# Designing a minibinder for a YtkA-like domain

The surface covered by the binder was a patchwork of strands and loops on a YtkA-like domain-containing protein from a Gammaproteobacteria bacterium, mixing hydrophobic side chains with histidines and charged groups. All structures, and all verdicts on whether a mutation helped, hurt or left binding alone, came from computation rather than measurement.

Target sequence: MPSRLPLALALLFAPALAWNEAQTDFTVITEGGKLLAISSELSPLEINRMHDWRLRLTDGAGAPVTGARFEVQGGMPEHDHGLPTLPEVTDELEPGVYLLQGLRFHMPGRWLIEFGIRLGEDADGASLEFEL

Starting minibinder, 93 residues: MGKLEDELEVPLYFKDKNGKYGALVFFLYKYNGRYSLAPGLTDLFDTLEEVRENPETNANFSDAPVRLSEEEFKKAKKILEVLKKEKGVFPIQ

Here is the predicted structure of the unmutated complex.
Amino acid sequence: MPSRLPLALALLFAPALAWNEAQTDFTVITEGGKLLAISSELSPLEINRMHDWRLRLTDGAGAPVTGARFEVQGGMPEHDHGLPTLPEVTDELEPGVYLLQGLRFHMPGRWLIEFGIRLGEDADGASLEFEL
Amino acid sequence: MGKLEDELEVPLYFKDKNGKYGALVFFLYKYNGRYSLAPGLTDLFDTLEEVRENPETNANFSDAPVRLSEEEFKKAKKILEVLKKEKGVFPIQ
């Protein structure tokens, strides 16, 4: 397909992007109707390995949602315990892309991750459930 | 790139008044300049070997990780390094 080369060239000349679409591991819709895409540094996930995630937050029109503040909690509902670390969003790497540092999933099973999202005075939230 | 430094995991094995065995597991770490301690308590078992083989004992388990100052981390590290060298099972009332 002759158009593949122009697309590849455009990717080579784009600014250094914090987000790689080919590495989207999860996607959830927030309560407020935004898209939260998640890319794990460790893909596939491995038991008990410390790593970071990148979070891409976009609105209904696909525009980046900037300036979000995150609170992240999680655990294993079937085992009545939480995350073994204190994960924290520490940086907005580019508009709408956030670095969530310090994740570790220490046991196999069902995990629930809750994202509290603050945009100024507005609150939003998302839940992610996965099997490890 | 995130960097895990100064990681130390110390299980402290104990035997309770009913003859059951467990471990209090401490996971002490520094990650990207942030210091944390993650203590955990395993389930109880009839034998020490069951505790040692339990995935929770070996999975750096914690319900309540806490952020530490650098000074607190250094103190905790010295204490845990000493405790890691001790062998045996602590009796608990």

Initially, the binder's second strand lay against target M50, D52, T85, Q101 and R104, while its loops reached H81, P84, L86 and H106. Every mutation below was made in the binder, and each design was compared with the parent sequence, the best one up to that point.

## Design 1: S36Y

S36, in the third strand, had no lasting contact with the target. Tyrosine improved predicted binding and entered the parent sequence. Y36 packed against target L86, which binder R67 no longer did, and hydrogen-bonded to target E88. Its reach across a gap that serine left open probably helped in this setting.

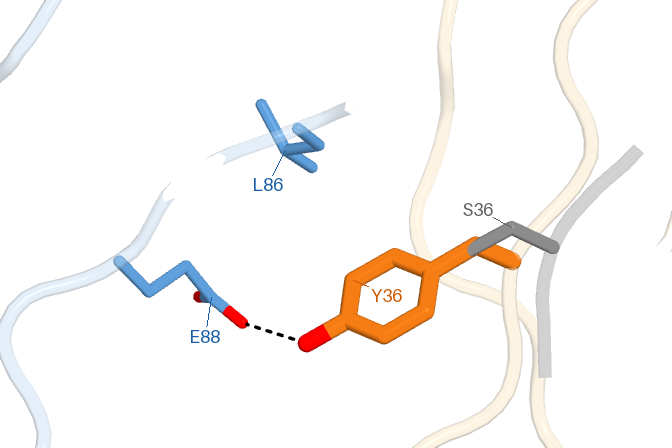
S36Y beside target L86 and E88, with the old side chain gray, the new one orange and target residues blue. Each close-up shows one of several predicted models, with close polar atoms joined by dashes; some don't hold up in repeat predictions, and the text doesn't count them.

## Design 2: E56F

Loop residue E56 only grazed target H106. Predicted binding improved with phenylalanine, and the mutation was kept. F56 settled against target P84, R104 and H106. Proline, arginine and histidine all offer fairly flat surfaces, which likely suited an aromatic ring better than a carboxylate.

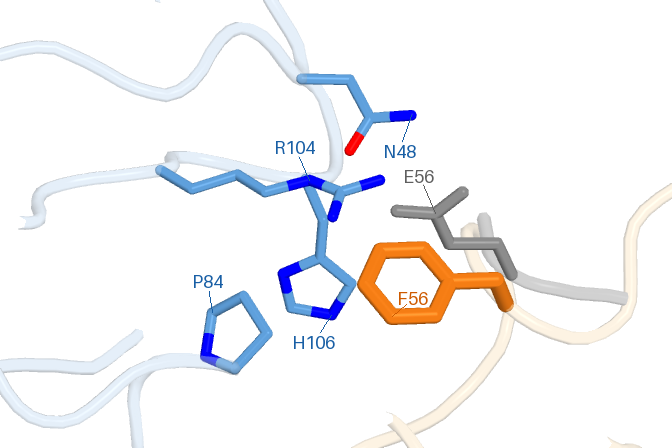
E56F with target N48, P84, R104 and H106.

## Design 3: E86N

The binder's E86 sat in a loop away from the interface. Asparagine left predicted binding essentially unchanged and was not adopted. It made no steady contact either, so the lost charge apparently mattered little.

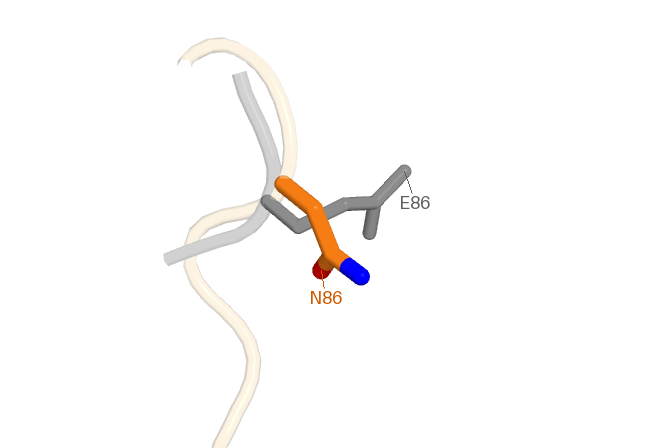
E86N, with no target residue near enough to draw.

## Design 4: Y31T and P65Q

Y31, in the second strand, packed against target M50, D52, Q101 and G102 and hydrogen-bonded to D52. Loop residue P65 rested on target T85 and L86. Predicted binding was sharply reduced, and the parent sequence stood. No reliable bound structure emerged. Losing either the tyrosine's broad contact or the proline's rigid packing could have been responsible.

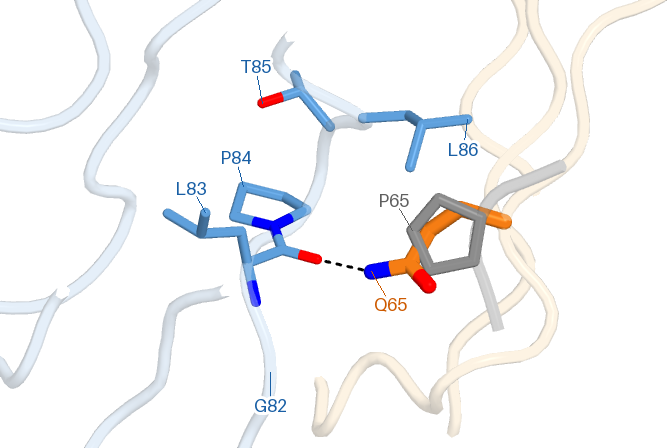
P65Q with the target loop and strand residues G82 through L86.

## Design 5: Y29A and S62T

Y29, in the second strand, lay on target M50 and T85 and hydrogen-bonded to the backbone of target L86. Loop residue S62 brushed target D80, H81 and G82. The pair greatly reduced predicted binding and was discarded. A29 scarcely reached M50, T62 only skimmed D80, and binder Y36 lost its bond to target E88. Removing the tyrosine seemed the likelier cause, though it was not tested alone.

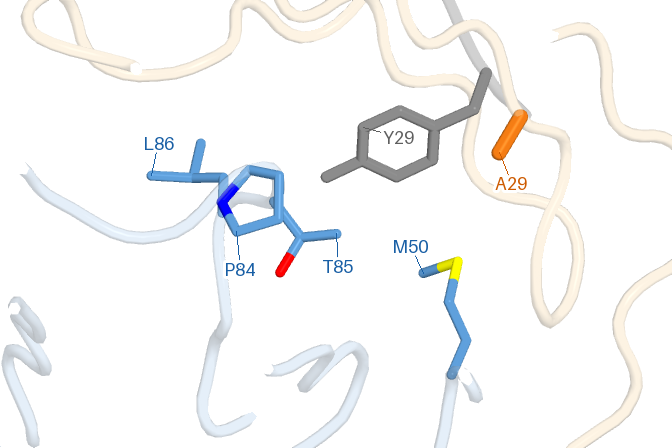
Y29A with target M50, P84, T85 and L86.

## Design 6: A38Q

A38, in the third strand, lightly touched target P84. Glutamine caused a large reduction in predicted binding and was dropped. The complex could not be modelled with confidence, but one plausible explanation was that a long polar side chain had no room beside the target loop.

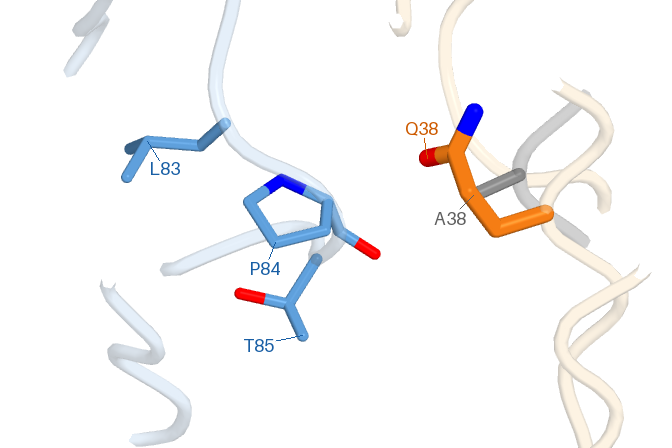
A38Q with target L83, P84 and T85.

## Design 7: N58E

N58 was a loop residue with no persistent target contact. Predicted binding was about the same with glutamate, so the parent sequence was retained. E58 also found no partner, and small packing shifts nearby apparently had little net effect.

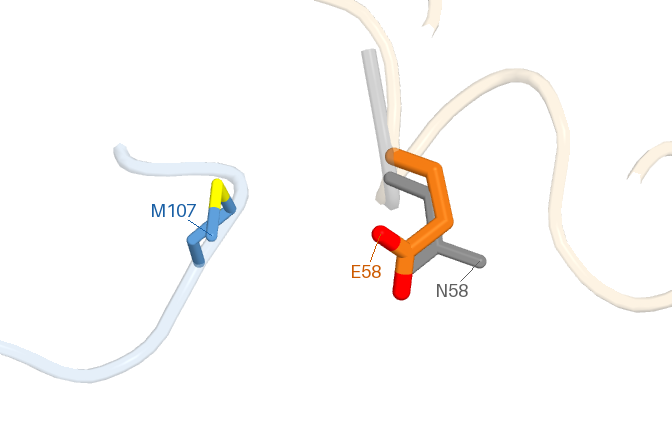
N58E near target M107.

## Design 8: L4Q and Y36F

Loop residue L4 barely met target M50, while Y36 packed on target L86 and hydrogen-bonded to E88. Predicted binding was reduced, and neither mutation was kept. Q4 still grazed M50, and F36 held L86 but lacked the hydroxyl for E88. Binder M1 also lost contact with target E41. With both sites altered, the reduction could not be assigned to the missing hydroxyl.

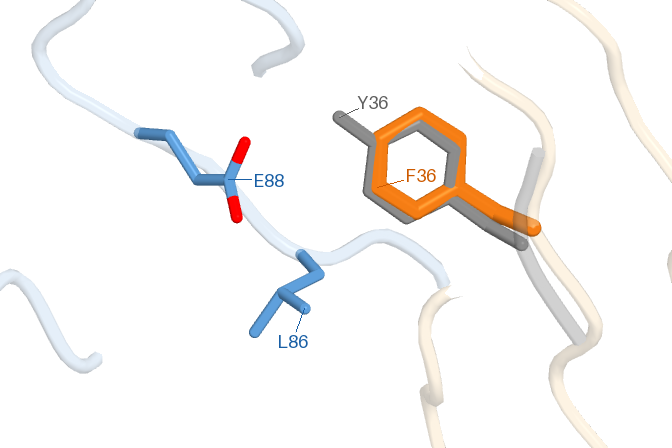
Y36F with target L86 and E88.

## Design 9: D63L

D63, in a loop, made glancing contact with target H81. With leucine, predicted binding was effectively unchanged, and the parent sequence stayed. L63 had no steady target contact, so its hydrophobic surface seemingly went unused.

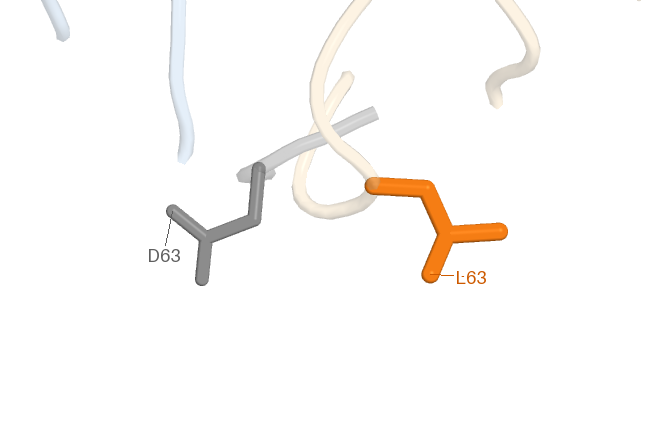
D63L, with no target residue within drawing range.

## Design 10: Y29M and T57M

Y29 packed on target M50 and T85 and bonded to the L86 backbone. Loop residue T57 skimmed target N48, H106 and M107. This design showed a steep reduction in predicted binding and was set aside. M29 preserved the packing but not the hydrogen bond, M57 stayed peripheral, and binder Y36 again lost its bond to target E88. Hydrophobic bulk alone may be insufficient at position 29, although T57M could have contributed.

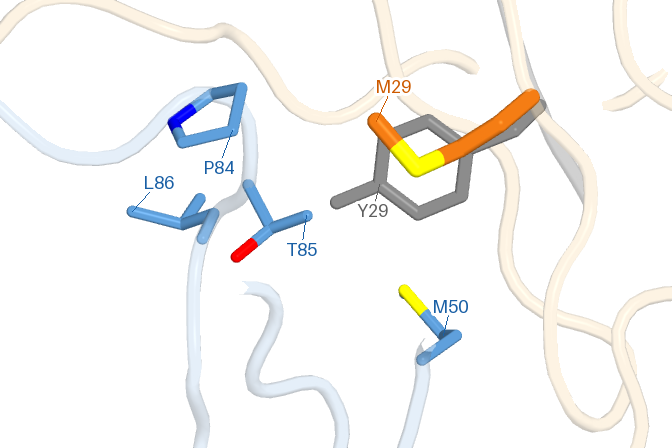
Y29M with target M50, P84, T85 and L86.

## Design 11: Y29V and D63Y

This pair replaced Y29, with its hold on target M50, T85 and L86, and D63, which brushed target H81. Predicted binding was reduced, leaving the parent sequence in place. V29 hardly touched M50, and Y63 found no steady partner. Since position 63 had tolerated leucine, the lost tyrosine was the more probable cause. The contacts did not explain why this reduction was milder than in design 10.

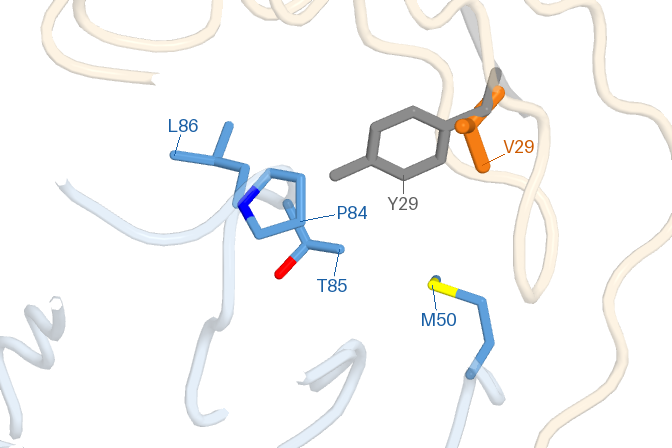
Y29V with target M50, P84, T85 and L86.

## Design 12: Y29S and Y31L

Together, these second-strand tyrosines covered target M50, D52, T85, Q101 and G102, with hydrogen bonds to D52 and the L86 backbone. Replacing both reduced predicted binding severely, and the design was abandoned. No dependable binding arrangement was found. The smaller side chains presumably could not supply the same mix of packing and polar contact.

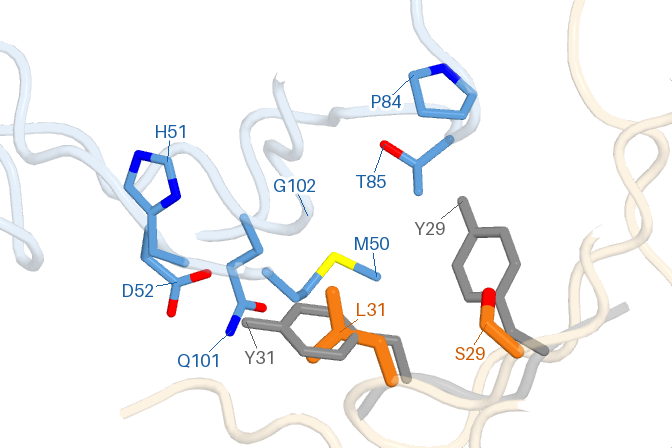
Y29S and Y31L with target M50, D52, T85, Q101 and their neighbors.

## Design 13: N32L and A59T

Loop residue N32 packed against and hydrogen-bonded to target Q101. A59, in another loop, hydrogen-bonded through its backbone to target H106. Predicted binding was greatly reduced, and neither mutation went forward. The bound structure was too uncertain to interpret. Branched side chains might have crowded either site, but their effects could not be separated.

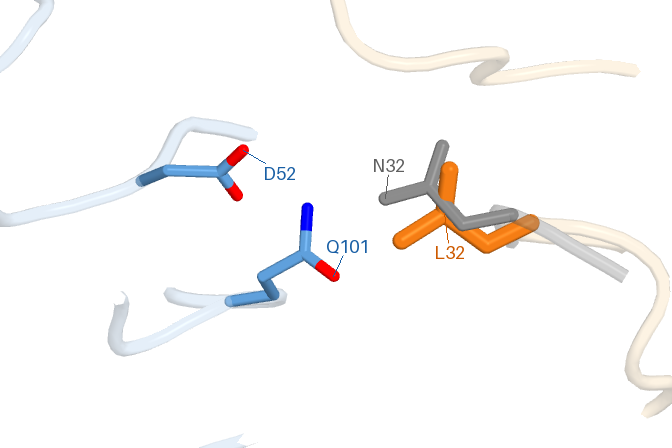
N32L with target D52 and Q101.

## Design 14: F27Y and N60Y

F27, in the second strand, packed on target M50 and R104, and loop residue N60 lightly touched target H79 and D80. Predicted binding improved, making this the new parent sequence. Y27 hydrogen-bonded to R104, Y60 packed against target H81 and M107, and binder E7 gained a salt bridge to R104. Better polar pairing around the arginine, wider aromatic coverage, or both may have helped.

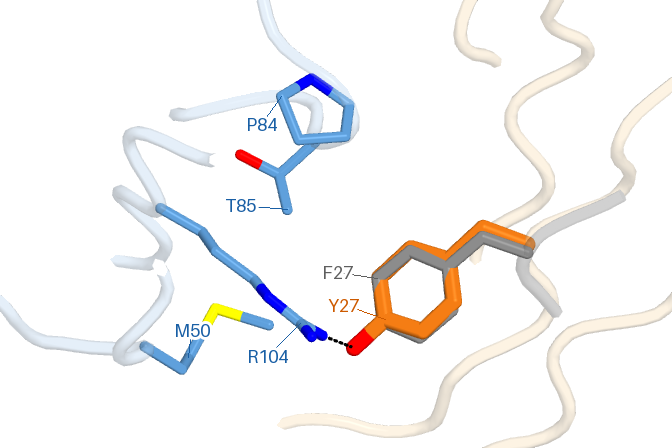
F27Y with target M50, P84, T85 and R104.

## Design 15: N32A and P39S

In this parent sequence, N32 simply packed on target Q101, and P39, in the third strand, had no steady target contact. The pair improved predicted binding and was carried forward. A32 barely reached Q101 and S39 stayed out of contact, but binder K3 gained salt bridges to target E41 and D52. The benefit may have been indirect, as the mutated residues' own contacts did not explain it.

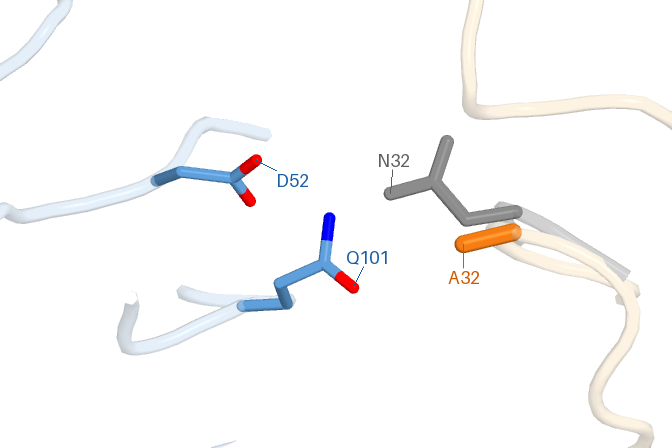
N32A with target D52 and Q101.

## Design 16: Y36A

Y36 still packed on target L86 and hydrogen-bonded to E88. Alanine left predicted binding roughly unchanged, and the parent sequence kept its tyrosine. A36 only grazed L86, while binder A38 gained packing on target P84 and binder T57 bonded to target N48. Those contacts, or the mutations accumulated since design 1, may have made the tyrosine dispensable.

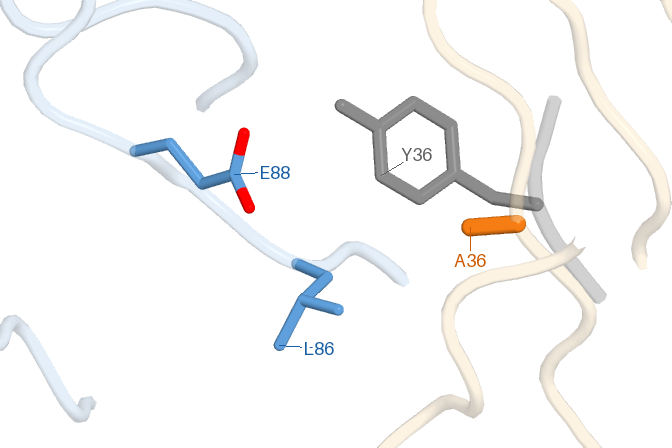
Y36A with target L86 and E88.

## Design 17: F56E

F56 lay against target P84, R104 and H106. Restoring the original glutamate sharply reduced predicted binding, so phenylalanine remained. E56 made no lasting contact, and binder E7 and E9 lost their salt bridges to R104. The ring probably both covered this patch and helped position the arginine.

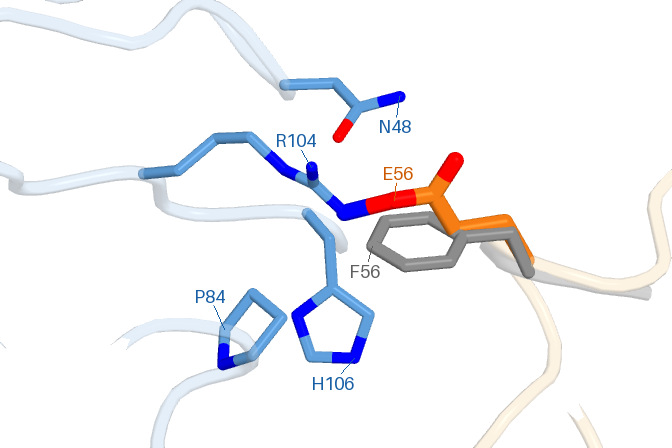
F56E with target N48, P84, R104 and H106.

## Design 18: F56P and A64P

F56 covered target P84, R104 and H106, whereas loop residue A64 had no steady partner. Predicted binding was reduced, and the pair was not kept. Neither proline held the target, and binder E7 lost its salt bridge to R104. The missing ring was a likely cause, though altered loop geometry may also have mattered.

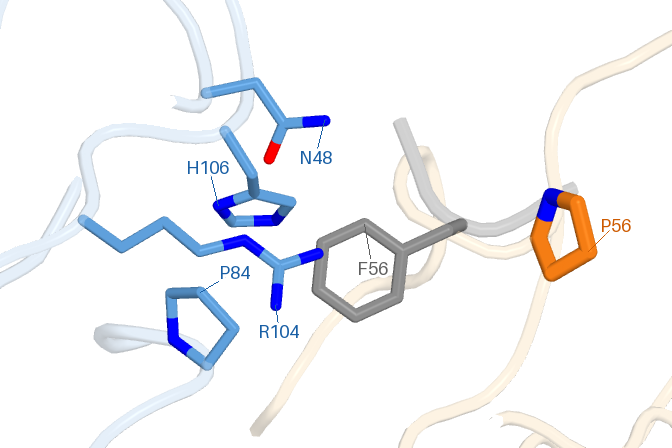
F56P with target N48, P84, R104 and H106.

## Design 19: F61L

Loop residue F61 packed on target L83, P84 and H106 and shared a backbone-to-backbone hydrogen bond with target G82. Leucine produced a large reduction in predicted binding and was rejected. L61 retained only the P84 contact. The broader aromatic ring probably seated this loop closely enough for the backbones to pair.

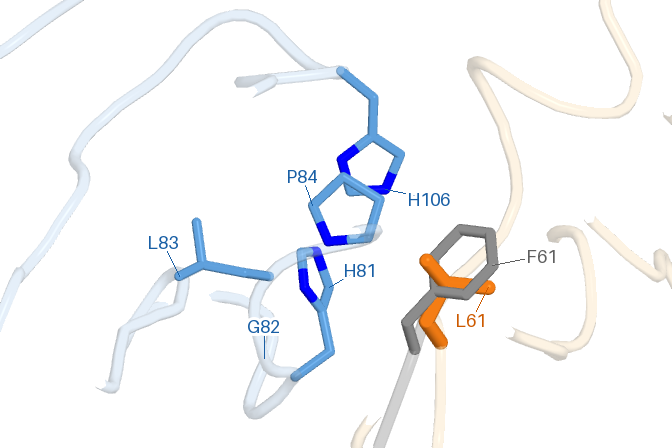
F61L with target H81, G82, L83, P84 and H106.

## What the predictions favor

Design 15 was the best overall, carrying F27Y, N32A, S36Y, P39S, E56F and N60Y. Its interface was modelled confidently, and its predicted binding was greatly improved over the start.

Final sequence: MGKLEDELEVPLYFKDKNGKYGALVFYLYKYAGRYYLASGLTDLFDTLEEVRENPFTNAYFSDAPVRLSEEEFKKAKKILEVLKKEKGVFPIQ

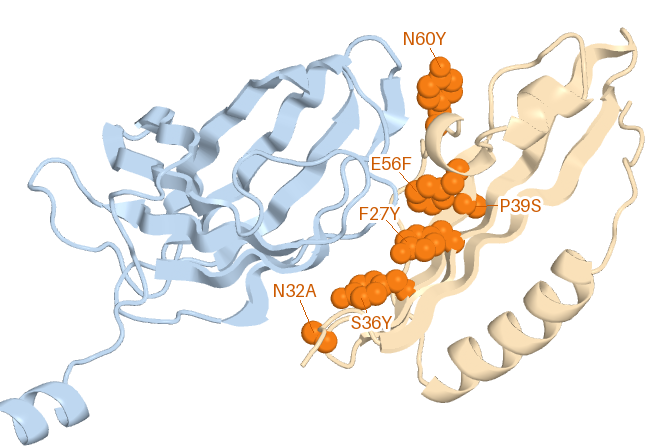
The final complex, with the target pale blue, the binder pale orange and side chains that differ from the start as orange spheres.

The predictions favored aromatic coverage of the target patch around P84 and H106, with the clearest evidence for phenylalanine at binder positions 56 and 61. They also favored tyrosines at 29 and 31, which packed around target M50 and hydrogen-bonded to the target's L86 backbone and D52, although neither was mutated alone. Binder Y27 and Y60 helped as a pair, while Y36 became optional. Complementary charges lined the edges, with binder E7 and E9 facing target R104, binder K3 facing target E41 and D52, and binder R67 facing target E88.

The predictions argued against replacing the aromatics at 29, 31, 56 and 61 with non-aromatic residues, and against glutamine in place of the small A38. Keeping binder A59 and P65 was the cautious choice. The substitutions tried alone at binder positions 58, 63 and 86 offered no predicted gain.